The target is a nucleotidyltransferase family protein from Paenibacillus alginolyticus.

Target sequence: MIMPKLIEAKSVKCSTIRSLNQSEISAIHDLYPLIVREFGPIEIILFGSKARGDHTEYSDVDLLIFTSAKDNWTNLSKLSSITFDVNIKYGTGLSCKIANVSQWEDPDYFTLPFPKNVREAAINIVL

Starting nanobody, numbered sequentially along the chain: QVQLQESGGGLVQPGGSLRLSCAASGTTVNRFAMGWYRQAPGKERELVASINRFGSIYYAESVEGRFTISRDNVKNTLYLQMNSLKPEDTAMYYCRDFYSDSWGQGTQVTVSS

Predicted complex (target, then binder):
């Protein structure tokens, strides 16, 4: 079975994303190896207002973390802890969610409002 | 059926270099993510390096600056260039495809004077 492309979105080097400030860029660079160490390799998808370009100075950085890890309570707690520590270190508002690759292939899930909203303006962050 | 075949291991002196290859079939090396793990005797497997389909790379701190992961999408092959090898790099090295959650059989790297 060929795994469908999870999100067909523009791939952009993190340091060049104009909606991100330097603290947010540094936070994402620090976040990435911490998550990979815990969950294995991931894809980071920027979505929400900073991907659409309609953000304010108070907007969070909405990140979707594509992984083979399950989006269960244990893994969500680990991700939240990592994200909290990084946010404290850099003074940022990163908001991370797990996207299990199998769940995003499910037609019953894929058509829900949240996955549709992500797809409309997603940016694949390259580190 | 996914198959991953590692090669390029061997015996090398400290400071030497080796290049590992992982030929894939039944999957593509750019489908989701690929990685190299290693396991020394009596230790757990550890992720050494990985690359996702967009080219984002991870290295373990113990190998950063000395090892380079790469892939060739035409040859469907994952590589690990290992430079400045140390005795503590001695291990069985495994290729992993995270799309299919498949492992190769491994290739032995031994760094000894």
């Amino acid at each position: 079975m060929i795994m469908p492309k999870l999100i067909e979105a523009k791939s952009v080097k993190c340091s060049t994303i104009r909606s991100l400030n330097q603290s947010e860029i540094s936070a994402i660079h620090d976040l990435y190896p911490l998550i990979v160490r815990e969950f294995g390799p991931i894809e980071i998808i920027l979505f929400g207002s900073k991907a659409r370009g309609d953000h304010t100075e108070y907007s969070d950085v909405d990140l979707l973390i594509f992984t083979s890890a399950k989006d269960n309570w244990t893994n969500l707690s680990k991700l939240s802890s990592i994200t909290f520590d990084v946010n404290i270190k850099y003074g940022t508002g990163l908001s991370c969610k797990i996207a299990n690759v199998s769940q995003w292939e499910d037609p019953d899930y894929f058509t829900l409002p949240f996955p549709k909203n992500v797809r409309e303006a997603a940016i694949n962050i390259v580190l | 059926q996914v198959q991953l075949q590692e090669s390029g291991g061997g015996l090398v002196q400290p400071g030497g270099s080796l290049r590992l290859s992982c030929a894939a079939s039944g999957t593509t090396v750019n489908r989701f993510a690929m990685g190299w793990y290693r396991q020394a005797p009596g230790k757990e497997r550890e992720l050494v390096a990985s690359i996702n389909r967009f080219g984002s790379i991870y290295y373990a701190e113990s190998v950063e600056g000395r090892f380079t992961i790469s892939r060739d999408n035409v040859k469907n092959t994952l590589y690990l260039q290992m430079n400045s090898l140390k005795p503590e790099d001695t291990a069985m090295y495994y290729c992993r495809d995270f799309y299919s959650d498949s492992w190769g059989q491994g290739t032995q790297v031994t760094v000894s004077s």

All structures and binding outcomes described here are computed predictions rather than measurements.

The Y58L substitution in the binder's CDR2 is predicted to weaken binding. Tyrosine lies against target P33 and V36, whereas leucine keeps V36 but trades P33 for target Y32. Binder S56 also loses its hydrogen bond to the backbone of target L127. The broad ring probably covers this helical surface better.

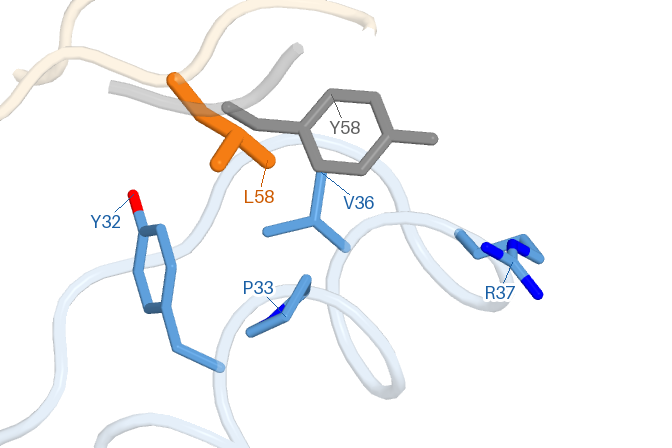
Y58L beside target Y32, P33, V36 and R37, with the old side chain gray, the new one orange and target residues blue. Only one of the repeated predictions is pictured each time, with dashes for its possible hydrogen bonds; some don't hold up in repeat predictions, and the text doesn't count them.

F98I, in CDR3, is predicted to strengthen binding, and this mutant becomes the parent. Both side chains rest on target P41, and binder S56 gains contact with target L127. A compact, branched hydrocarbon may fit beside the proline more easily than a ring, although the contacts change little.

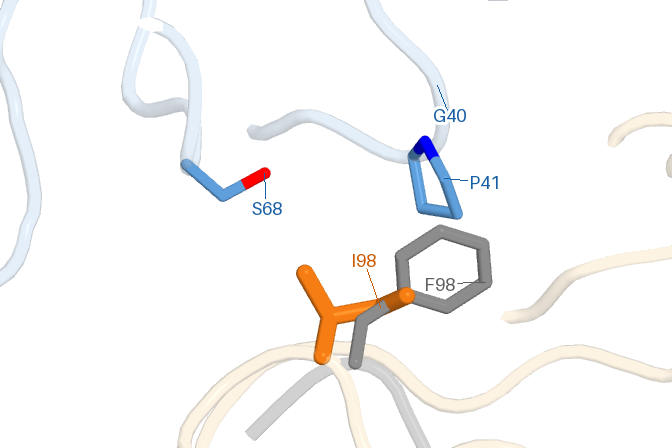
F98I with target G40, P41 and S68.

The CDR1 mutant A33M scores below the parent. Alanine only grazes target P41, while methionine engages both P41 and I42, and binder Y58 gains target Y32. However, binder N52 and S56 lose hydrogen bonds to the backbones of target I42 and L127, respectively. The added bulk seems to displace CDR2.

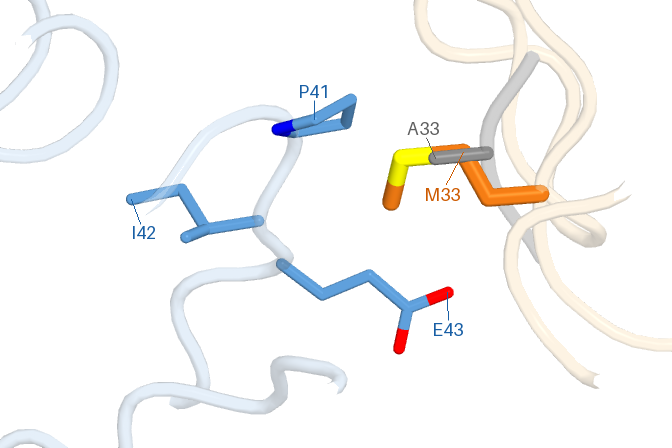
A33M with target P41, I42 and E43.

With I98Y, predicted binding is weaker. Tyrosine still meets target P41, but binder S56 no longer leans on target L127. This reverses the gain seen with isoleucine and suggests that an aromatic ring suits the position less well.

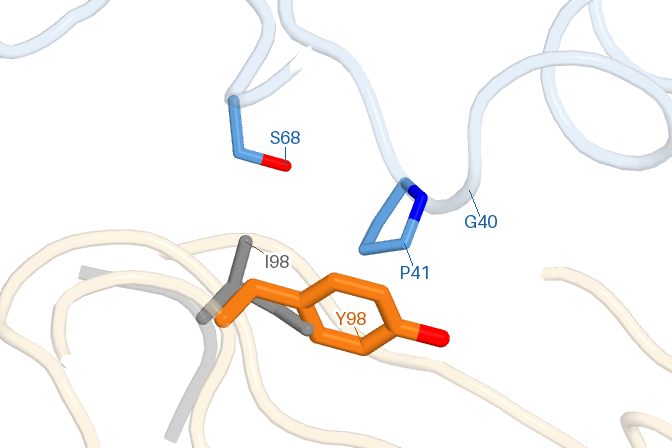
I98Y with target G40, P41 and S68.

The CDR2 pair S50P/N52R is predicted to diminish binding sharply, and yields no reliable docking arrangement. In the parent, S50 touches target P41, while N52 bonds to the backbone of target I42 and lies against E43. Proline could distort the binder's strand and arginine could crowd the site, but their effects cannot be separated.

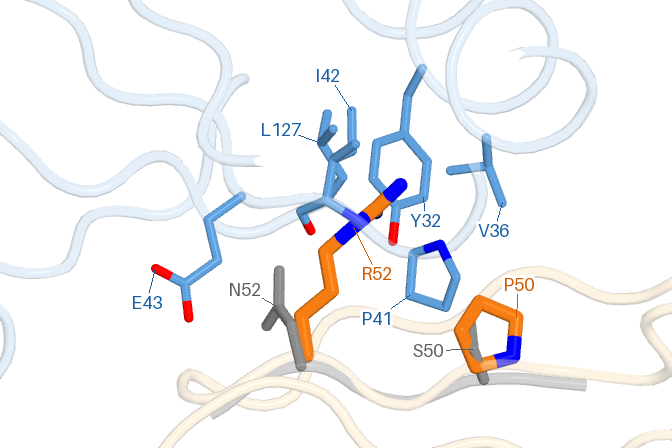
S50P/N52R superimposed on the parent's pose, with target Y32, V36, P41, I42, E43 and L127.

F32Y/R53F scores far below the parent, and its placement on the target is uncertain. The parent's F32, in CDR1, contacts target E43, F66 and V101, and its R53, in CDR2, forms a salt bridge with E43. Phenylalanine cannot supply that charge pairing, though this mutant does not isolate either substitution.

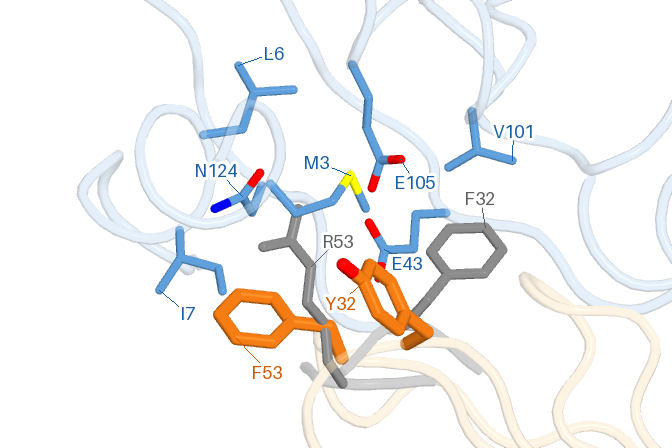
F32Y/R53F superimposed on the parent's pose, near target M3, L6, I7, E43, V101, E105 and N124.

For F54R/I98K, predicted binding is much weaker, with no dependable model of the complex. The substitutions replace hydrophobic side chains that lie against target E43 and N124 (binder F54, in CDR2) and target P41 (binder I98). Burying a positive charge at either site could be costly.

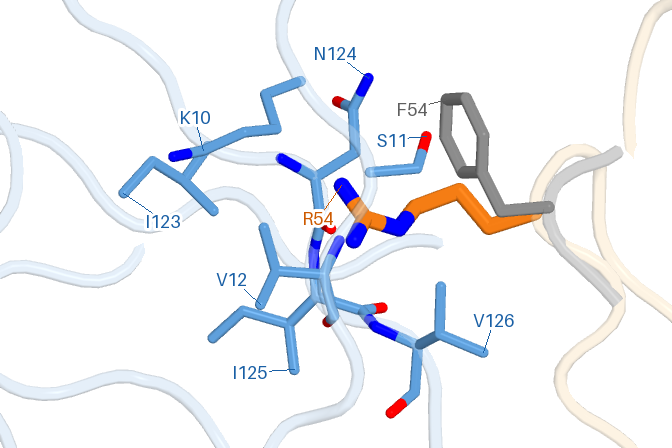
F54R superimposed on the parent's pose, near target K10, S11, V12, N124 and V126.

F54L/Y99K is predicted to boost binding, and both substitutions are carried forward. Leucine keeps target N124, leaves E43 and reaches the strand residues S11 and V126. In CDR3, lysine replaces tyrosine's hydrogen bond to target E105 with a salt bridge and also touches V101. Binder A33 gains target I42 and a backbone hydrogen bond to E43, and framework L47 meets target V36, while binder F32 and R53 lose some packing. Better nonpolar fit and charge pairing are both plausible causes, and neither can be credited alone.

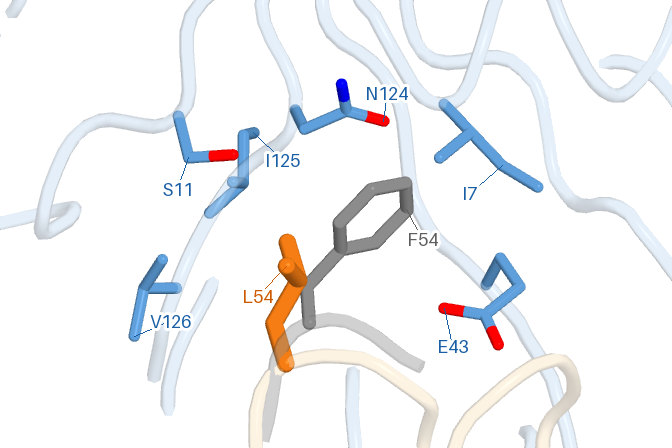
F54L with target I7, S11, E43, N124, I125 and V126.

N52W is predicted to weaken binding greatly, leaving the nanobody without a credible position on the target. Asparagine hydrogen-bonds to the backbone of target I42 and sits against E43. As in the earlier mutant containing arginine here, a large side chain probably cannot reproduce this close polar fit.

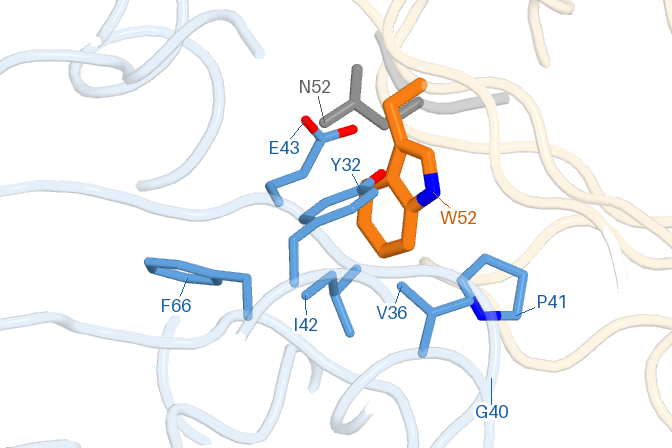
N52W superimposed on the parent's pose, near target Y32, V36, G40, P41, I42, E43 and F66.

The S50E mutant also scores far below the parent, and its binding mode is unresolved. Serine fits against target P41, where a longer, charged glutamate would probably be cramped and poorly solvated.

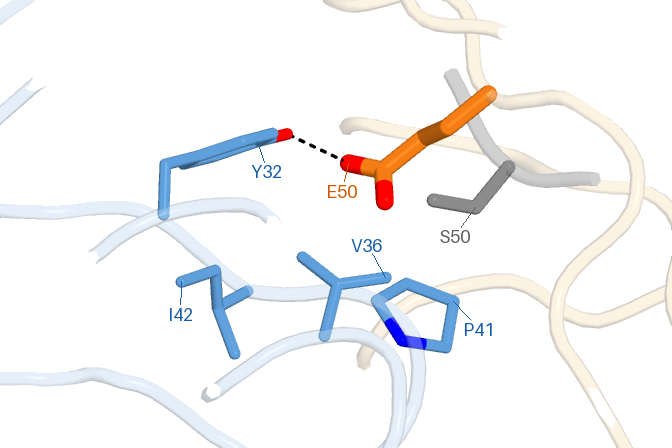
S50E with target Y32, V36, P41 and I42.

L54Y leaves predicted binding essentially unchanged, so the parent keeps leucine. Tyrosine retains target S11 and N124 and adds a hydrogen bond to N124, but it gives up V126, and binder R53 loses its own bond to N124. The gain and losses appear to cancel.

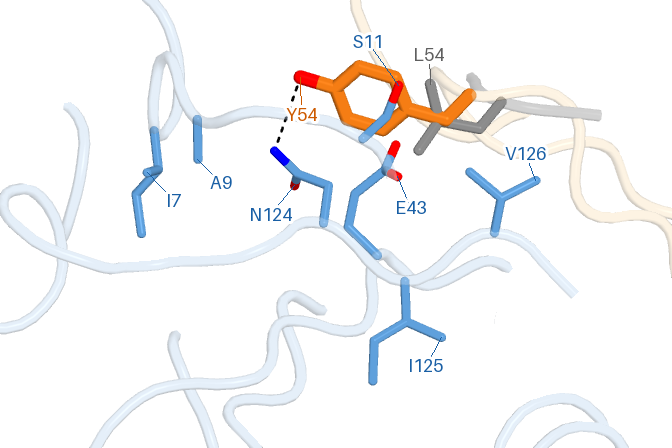
L54Y with target I7, A9, S11, E43, N124, I125 and V126.

On its own, F32Y is predicted to strengthen binding, and it joins the parent. Phenylalanine now only brushes target E43 and E105, whereas tyrosine lies against V101 and E105 and hydrogen-bonds to the latter. Binder I98 shifts from target F66 and T67 toward P41. The hydroxyl probably anchors the ring, which points to R53F as the liability in the earlier pair, although the parent then was different.

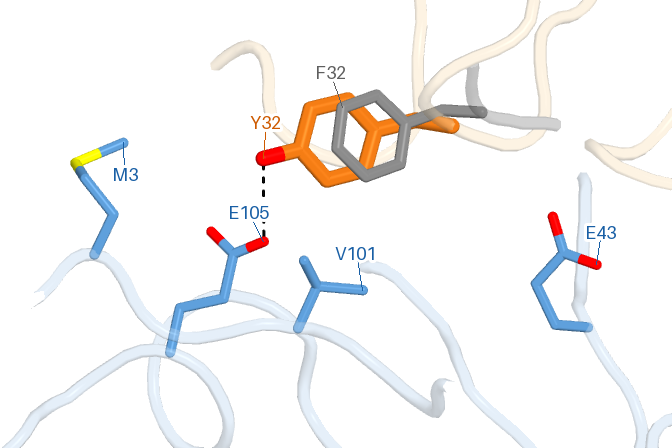
F32Y with target M3, E43, V101 and E105.

Predicted binding is far weaker with S50I, for which no trustworthy complex emerges. Isoleucine might seem a better partner than serine for target P41. Its poor result alongside glutamate's suggests that space, more than polarity, limits this position.

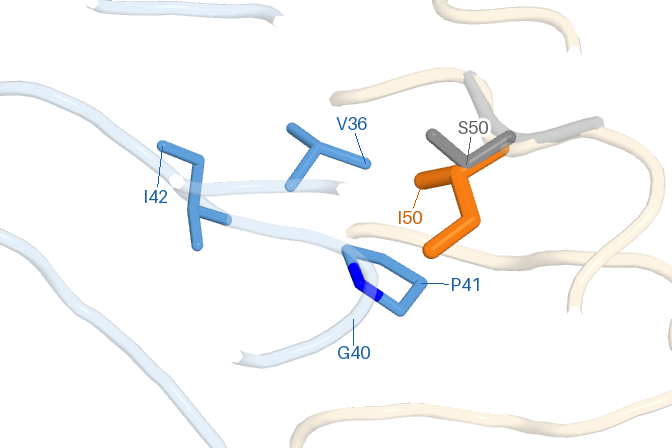
S50I superimposed on the parent's pose, with target V36, G40, P41 and I42.

R53L is predicted to diminish binding considerably. The backbone hydrogen bond to target E43 survives, but arginine's bond to N124 disappears, and binder I98 slides from target P41 back to F66 and T67. Leucine, like phenylalanine, offers neither a side-chain hydrogen-bond donor nor a positive charge near E43, which may explain the loss.

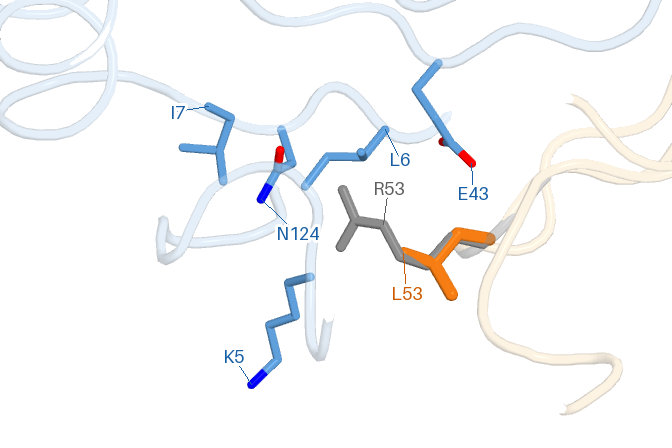
R53L with target K5, L6, I7, E43 and N124.

A33N scores well below the parent. Alanine nestles against target P41 and I42 and bonds to E43 through its backbone, while asparagine makes a hydrogen bond to E43 but loses that packing. Binder R53 gains contact with E43, yet N52 loses its bond there and binder Y32 separates from target E105. Even modest enlargement seems to unsettle the neighbors.

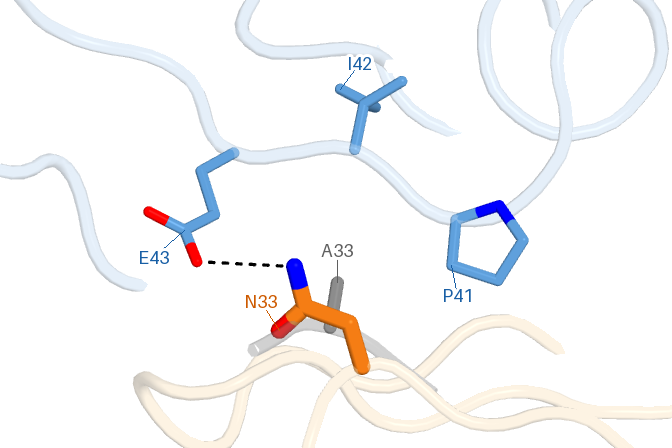
A33N with target P41, I42 and E43.

A33L is likewise predicted to weaken binding markedly. Leucine contacts target P41, I42 and E43, but the backbone hydrogen bond is gone, and binder Y32 loses both V101 and E105 on the target. Taken with methionine and asparagine, this implies that alanine's small size permits a close approach.

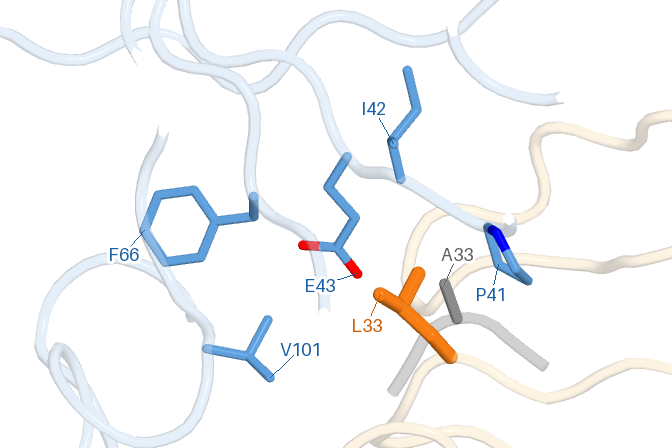
A33L with target P41, I42, E43, F66 and V101.

With the reversion I98F, predicted binding is much weaker. Isoleucine spans target P41, S68 and V101, whereas phenylalanine keeps only P41, and binder Y32 again parts from V101 and E105. The ring may now also disturb the neighboring tyrosine's fit, which would explain the wider gap than in the first comparison of these residues.

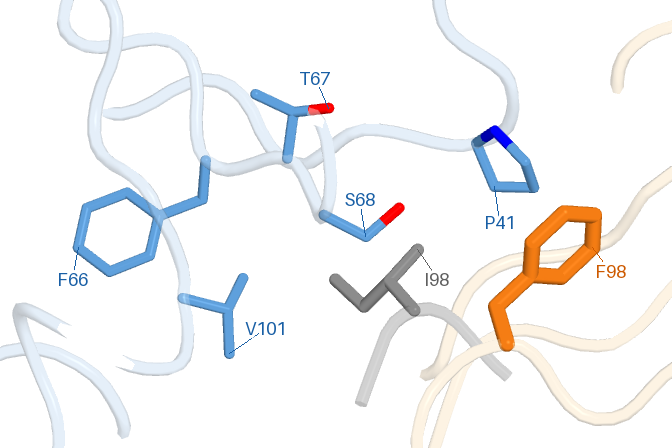
I98F with target P41, F66, T67, S68 and V101.

The best design carries F32Y/F54L/F98I/Y99K. It scores far above the starting nanobody, and its interface is modelled with confidence.

Final sequence: QVQLQESGGGLVQPGGSLRLSCAASGTTVNRYAMGWYRQAPGKERELVASINRLGSIYYAESVEGRFTISRDNVKNTLYLQMNSLKPEDTAMYYCRDIKSDSWGQGTQVTVSS

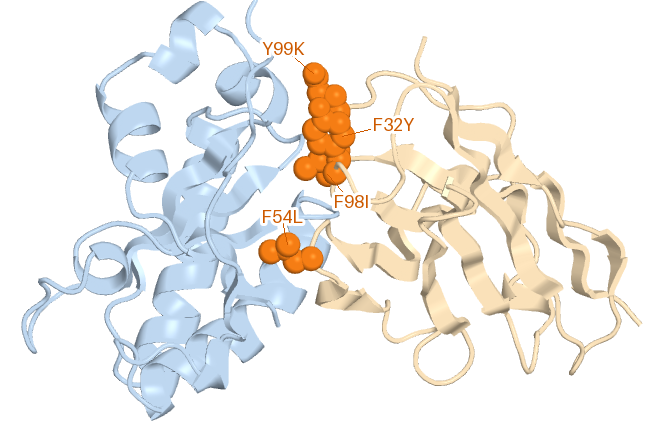
The final complex, with the target pale blue, the binder pale orange and side chains that differ from the start as orange spheres.

The predictions favor a binder that closely approaches the target's P41–E43 segment, with small side chains at binder positions 33 and 50 and a compact aliphatic one at 98. Framework L47 adds nonpolar contact nearby. Polar partners suit the surrounding groups: binder N52 for target E43 and the I42 backbone, R53 for N124, and S56 for backbone bonding with target Y32 and L127. Target E105 pairs with the hydroxyl of binder Y32 and the charge of K99, although lysine was tested only together with F54L. Tyrosine is preferred to leucine at binder position 58, over target P33 and V36, while either serves at 54, beside target S11 and N124. The models disfavor added bulk at binder positions 33, 50 and 52, aromatic rings at 98, and hydrophobic replacements for R53, and they suggest that a new contact is seldom worth the loss of neighboring hydrogen bonds.